# Changing a minibinder against the ATP synthase epsilon chain

The target is the ATP synthase epsilon chain from Clostridium.

Target sequence: MSKTFKVSIIAPGKAPIKMEAERLTTLTKDGQIEFKANHAPIIVSTIPTSTLIVNGDKKEEVFTSSGIIYIKENELKFCCDAVERPTDIDLERAEKSKDRAEKRLKENKNIDVERAKRALARANARINIISVNH

Starting binder sequence: MDFDFDNLVTLPLEVEILDDPDPEPERFWAVFSPGSPAEPALVNAEDALASDIIFAALSKIFGDGGFTLPGEETVEVEVAGRRYRVTVEEVV

All structures and binding effects described here are computed, and only experiments could confirm them.

## Mutant 1: D6→H and F28→I

In the starting design, our first baseline, the binder's loop residue D6 forms a salt bridge with target K72, and F28 on strand 2 rests against target R118. This mutant makes them histidine and isoleucine.

It is inferior by the score and has no reliable placement on the target. Losing the negative charge or the flat ring beside the arginine could be responsible, but paired changes cannot tell us which.

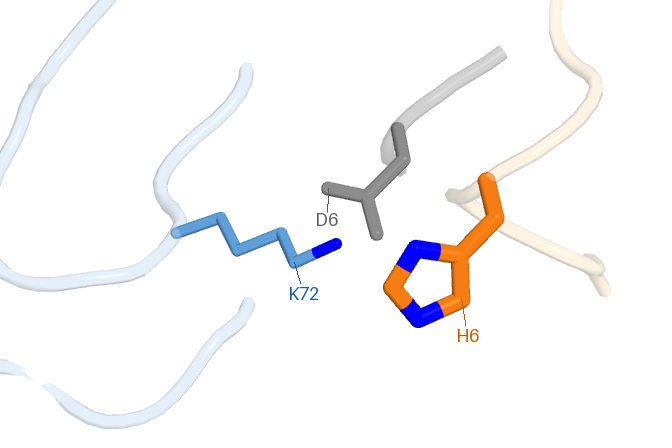
D6→H near target K72, with the old side chain in gray, the new one in orange and target residues in blue. Dashes in these pictures mark polar contacts in a single prediction; the discussion ignores those that don't recur across predictions.

## Mutant 2: F5→R, I17→V, D22→E and E46→K

The binder's loop residue F5 lies against target P41, I43, Y70 and K72. Binder I17, on strand 1, touches target R115. Of the two loop acids, D22 pairs with target R104 and R115, while E46 only grazes the target.

By the score, the combination is inferior, and its binding position is uncertain. F5→R is a reasonable suspect, since it brings a positive charge to a largely nonpolar patch beside a lysine.

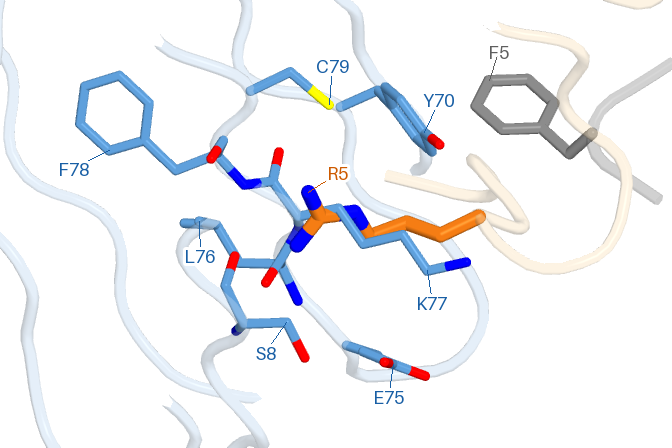
F5→R overlaid on the baseline's pose, with target residues including Y70, L76 and F78.

## Mutant 3: D22→L and L49→F

Leucine removes the charge that binder D22 offers target R104 and R115. Phenylalanine enlarges L49, a helix residue that just brushes target D112.

This pair is inferior by the score, so the starting design stays. With no dependable model of the complex, neither change can be singled out.

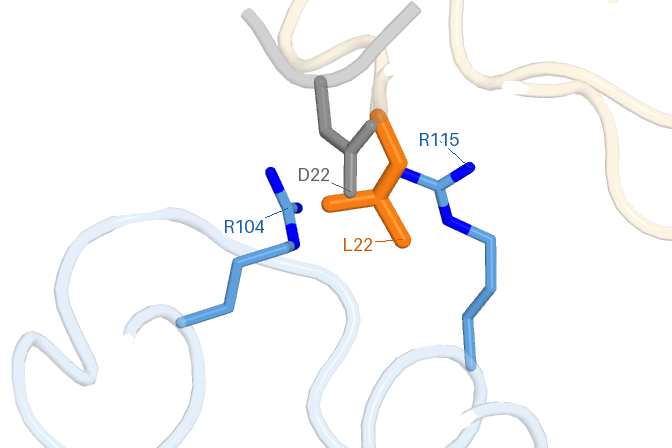
D22→L overlaid on the baseline's pose beside target R104 and R115.

## Mutant 4: P12→L and D47→E

Binder P12, on strand 1, happens to touch the target's own P12. The binder's loop residue D47 forms a salt bridge with target R118 but also sits against the like-charged target E114.

The mutant is superior by the score and becomes the baseline. L12 keeps the proline contact, and E47 touches target E114 with neither the close repulsion nor the salt bridge in this model. Binder F5 gains contact with target I42 and a backbone hydrogen bond to target K72. Leucine may suit a strand better than proline, which lacks a backbone NH, though the two changes are not tested separately.

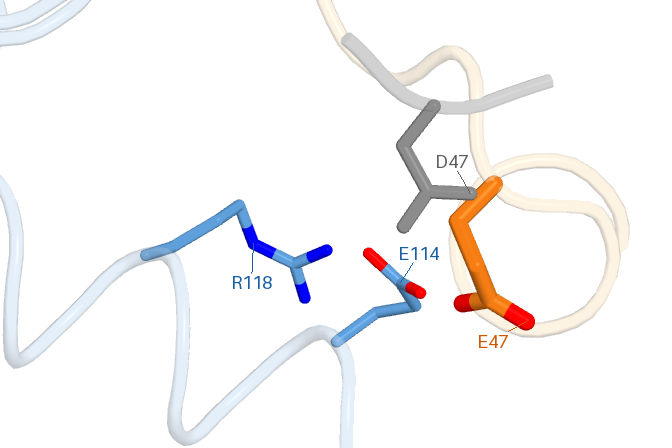
D47→E beside target E114 and R118.

## Mutant 5: D22→T

In the new baseline, binder D22 pairs with target R100. Threonine offers a similar size without the charge.

The score is essentially unchanged, and the change is not kept. T22 makes no steady target contact, which suggests that this salt bridge contributes little. Charge pairs on a surface often gain little over interacting with water.

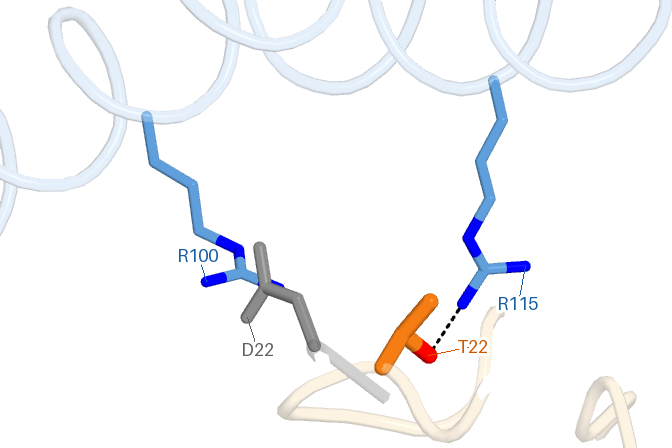
D22→T with target R100 and R115.

## Mutant 6: D20→K, E26→Y and L49→I

Binder E26, on strand 2, forms salt bridges with target R115, R118 and R122. The binder's loop residue D20 lies near target D112, and its helix residue L49 now touches target I111.

The result is far inferior by the score, with no trustworthy bound arrangement. Removing two acids and adding a lysine probably makes a poor match for the target's arginine-rich helix. E26 looks the likeliest loss, but it is not changed alone.

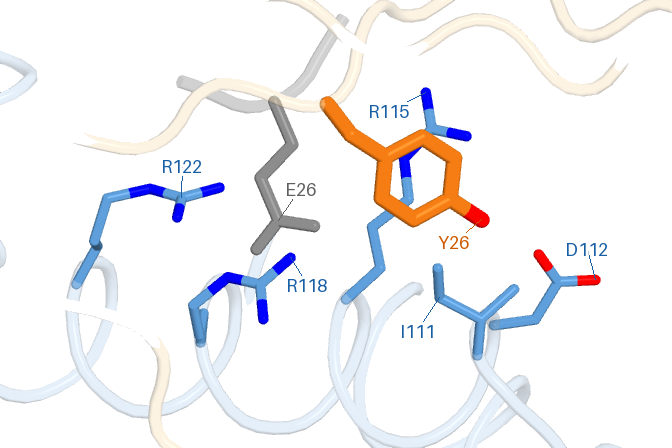
E26→Y among target I111, D112, R115, R118 and R122.

## Mutant 7: D6→Y

Tyrosine replaces binder D6, which is attracted to target K72 but lies close to the negative target E73.

Mutant and baseline score about level, and D6 stays. Y6 rests against both target residues, so added packing and relief from repulsion may offset the lost salt bridge.

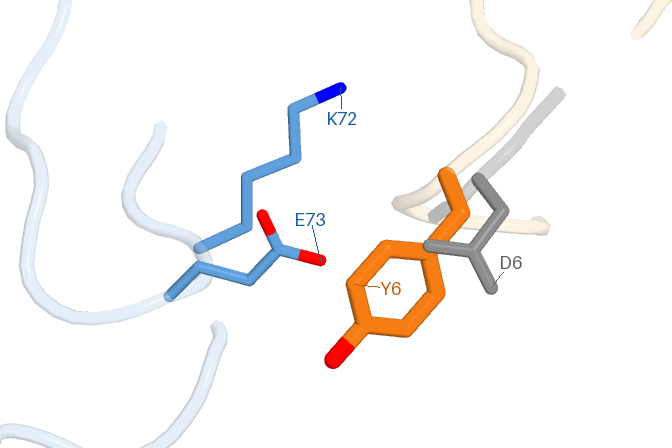
D6→Y next to target K72 and E73.

## Mutant 8: R27→L and F28→Y

These are neighbors on the binder's strand 2. R27 touches target P12 and D81, and F28 lies against target R118.

The score hardly moves, and neither change is carried forward. L27 retains the contact with target D81, and Y28 the one with target R118. Position 27 apparently can do without its charge, and either ring seems acceptable at 28.

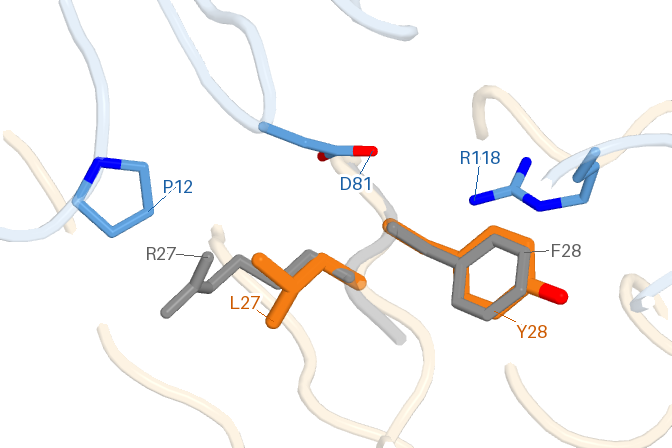
R27→L and F28→Y with target P12, D81 and R118.

## Mutant 9: L42→F

The binder's loop residue L42 sits on target I43, V44, S45 and I68. The change swaps its branched side chain for an aromatic ring.

Phenylalanine is superior by the score and enters the baseline. It touches the same target residues, while binder D22 and F28 lose their contacts with target R100 and R118, respectively. Because this change stands alone, it earns the credit. A broad, flat ring probably covers this mostly nonpolar surface better.

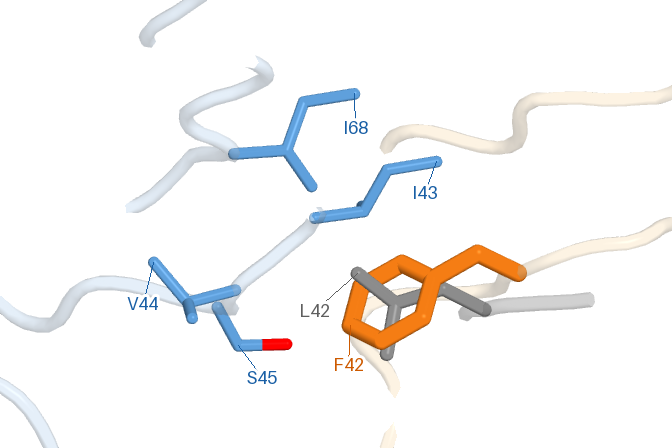
L42→F against target I43, V44, S45 and I68.

## Mutant 10: F5→V and D22→P

Binder F5 covers target P41, I42, I43 and K72 and makes a backbone hydrogen bond to that lysine. Binder D22 by now scarcely reaches target R104.

By the score, this mutant is inferior. V5 only skims target P41 and K72, P22 meets target R115, and binder E26 loses its salt bridge to target R122. Valine is probably too short to fill the phenylalanine's place, although proline may also disturb the loop leading toward E26.

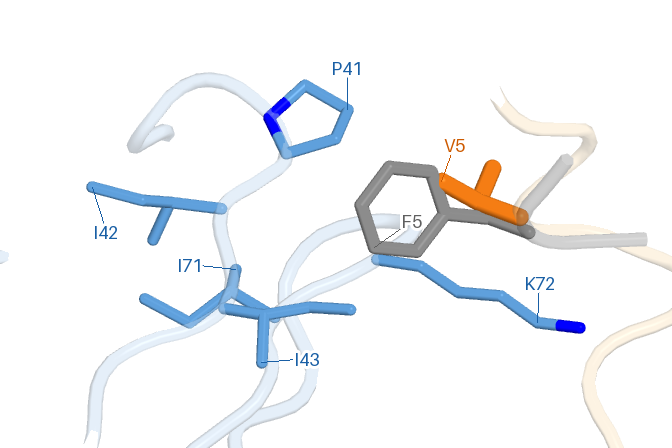
F5→V with target P41, I42, I43, I71 and K72.

## Mutant 11: F3→A, E46→D and E47→W

All three changes fall in binder loops. F3 touches target I43, E46 touches target K29, and E47 rests on target E114 while pairing, in this baseline, with target R118.

The set proves inferior by the score. A3 has no steady contact, D46 and W47 make only glancing ones, and binder E26 loses its pairing with target R122. Shorter side chains at 3 and 46 and a bulky, uncharged one at 47 could all contribute.

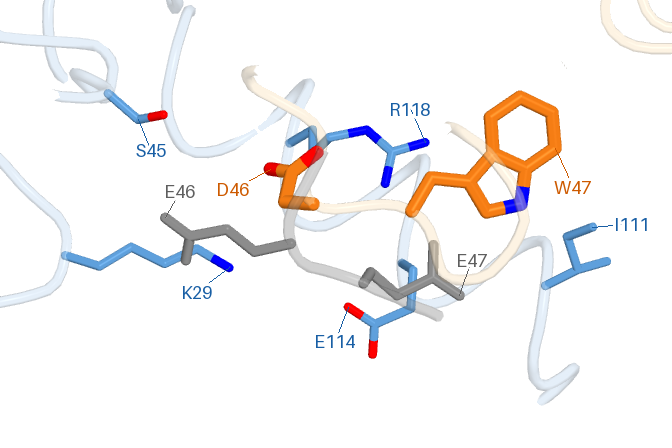
E47→W and E46→D near target K29, I111, E114 and R118.

## Mutant 12: E24→G, W29→H and A50→D

Binder W29, on strand 2, nestles against target P12, I68, C79 and C80 and hydrogen-bonds to target D81. The binder's loop residue E24 pairs with target R100 and makes a backbone hydrogen bond to target R115. A50, in the binder's helix, grazes target R118.

This mutant is far inferior by the score and cannot be placed with confidence. Histidine may be too small to replace tryptophan's broad nonpolar face, but a more flexible loop or the new helix charge could also matter.

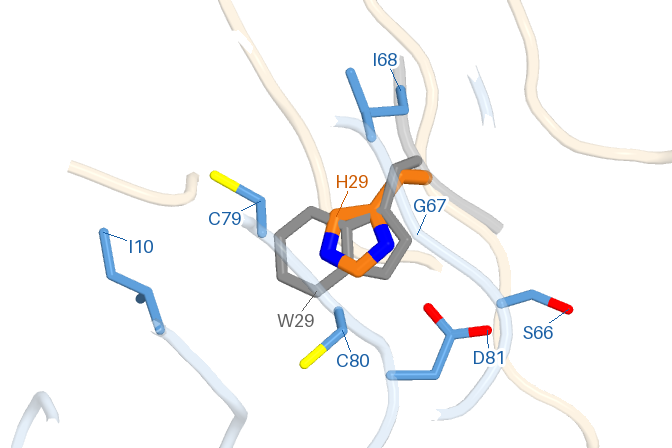
W29→H among target residues including I10, I68, C79, C80 and D81.

## Mutant 13: F3→I, L8→S and F42→Y

These binder loop residues all approach target I43. F3 rests on it, L8 brushes it, and F42 covers it along with target V44, S45 and I68.

The outcome is a near tie by the score, leaving the baseline in place. I3 keeps its contact, while S8 makes no steady one. Y42 preserves most of the ring's packing and hydrogen-bonds to target S45. New hydrogen bonds need not improve predicted binding, perhaps because they replace bonds to water.

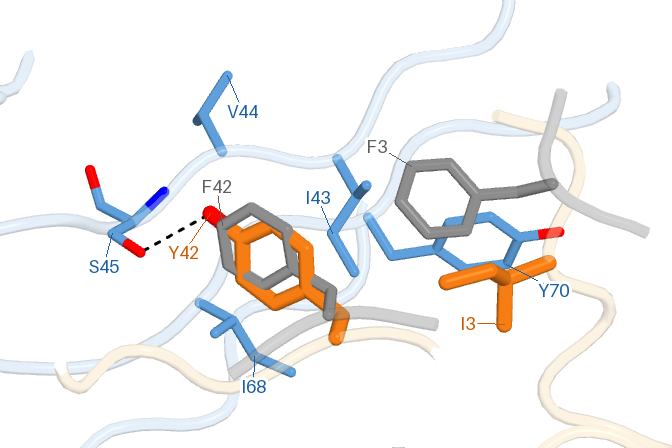
F42→Y and F3→I with target I43, V44, S45, I68 and Y70.

## Mutant 14: F42→H, S51→R and E89→R

Histidine puts a smaller, polar ring where binder F42 meets target I43, V44, S45 and I68. Neither S51 in the binder's helix nor E89 on its strand 4 has a steady target contact.

Together the changes are superior by the score, and all three are kept. H42 touches target I43 and I68 and hydrogen-bonds to target S45. R51 still has no steady contact, and R89 only grazes target P12. Binder V31 and N44 gain contacts with target I68 and G67, respectively, so the fit nearby may be closer.

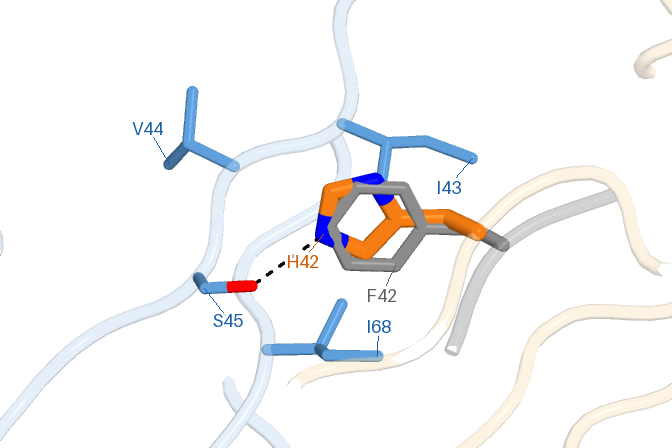
F42→H beside target I43, V44, S45 and I68.

## Mutant 15: H42→F

Restoring phenylalanine removes binder H42's hydrogen bond to target S45 while leaving both new arginines in place.

The two versions score about the same, so H42 remains. F42 again covers target I43, V44, S45 and I68. The rings thus seem interchangeable, which points to one or both arginine changes as the source of the previous gain. Their contacts do not explain it.

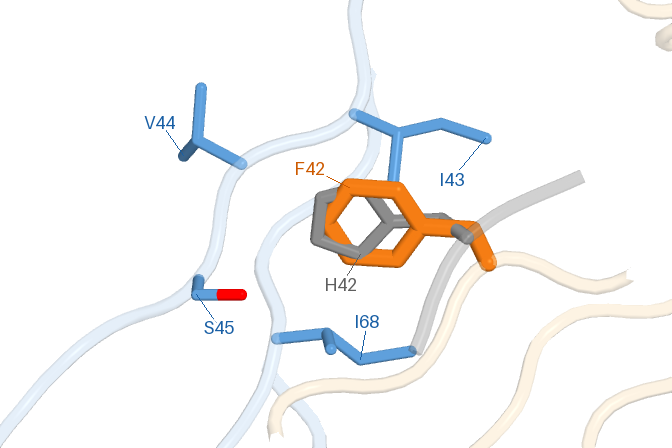
H42→F beside target I43, V44, S45 and I68.

## Mutant 16: P23→A, N44→S, E46→L and E47→D

Among these binder loop residues, P23 has no steady contact, N44 touches target G67 and I68, and E46 touches target K29. E47 pairs with target R118, close to target D112 and E114.

The mutant is superior by the score and becomes the baseline. A23 brushes target R115, S44 stays on target G67, L46 lies along target K29, and D47 regains its original contacts. Binder V43 gains a backbone hydrogen bond to target S45 as H42 loses its own bond there. The loop may settle better, with leucine suiting the lysine's hydrocarbon stem, but no change is isolated.

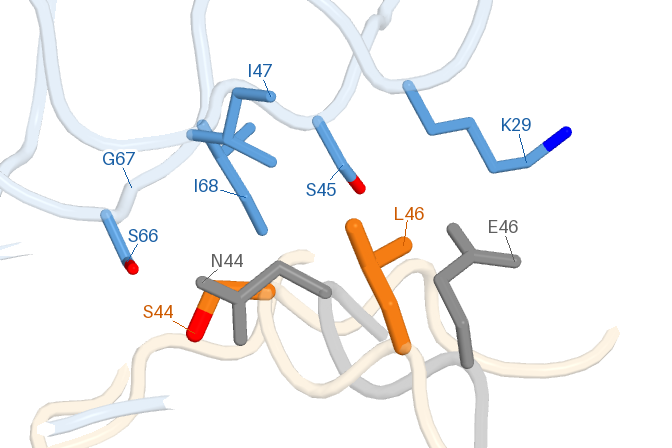
N44→S and E46→L with target residues including K29, S45, G67 and I68.

## The final design and what the target wants

Mutant 16 is the best overall, far superior to the start by the score, and its interface is confidently predicted. It carries P12→L, P23→A, L42→H, N44→S, E46→L, S51→R and E89→R, with position 47 back to aspartate.

Final binder sequence: MDFDFDNLVTLLLEVEILDDPDAEPERFWAVFSPGSPAEPAHVSALDALARDIIFAALSKIFGDGGFTLPGEETVEVEVAGRRYRVTVREVV

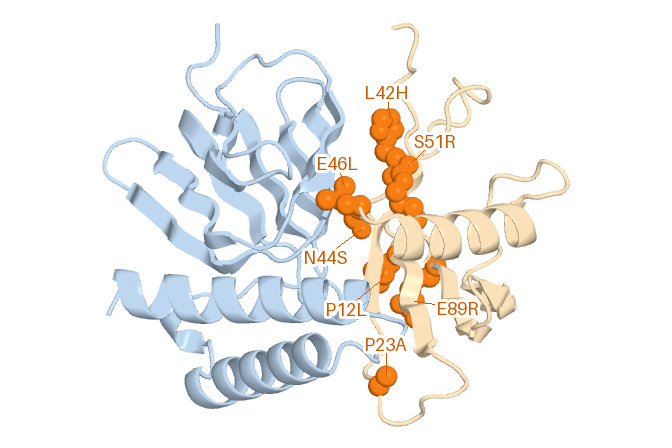
The final complex, with the target in pale blue, the binder in pale orange and side chains that differ from the start as orange spheres.

The predictions favor rings against the target's nonpolar strands: binder F5 on target P41 to I43, binder W29 by target P12, I68, C79 and C80, and a ring at binder position 42 over target I43. The evidence is cleanest at 42, where phenylalanine is superior to leucine, histidine does about as well as phenylalanine, and tyrosine appears tolerated.

They also favor acids facing the target's helix, with binder E26 meeting target R115, R118 and R122, and aspartate or glutamate at binder position 47 near target R118. Binder positions 6 and 22 can each lose their charge at little cost. Leucines at 12 and 46, alanine at 23, serine at 44 and arginines at 51 and 89 are supported only as parts of combinations.

The predictions argue against shrinking binder F5 or W29, placing a positive charge at 5, or replacing the acids at 26 and 47 with bulky aromatics, although each warning comes from mutants carrying several changes.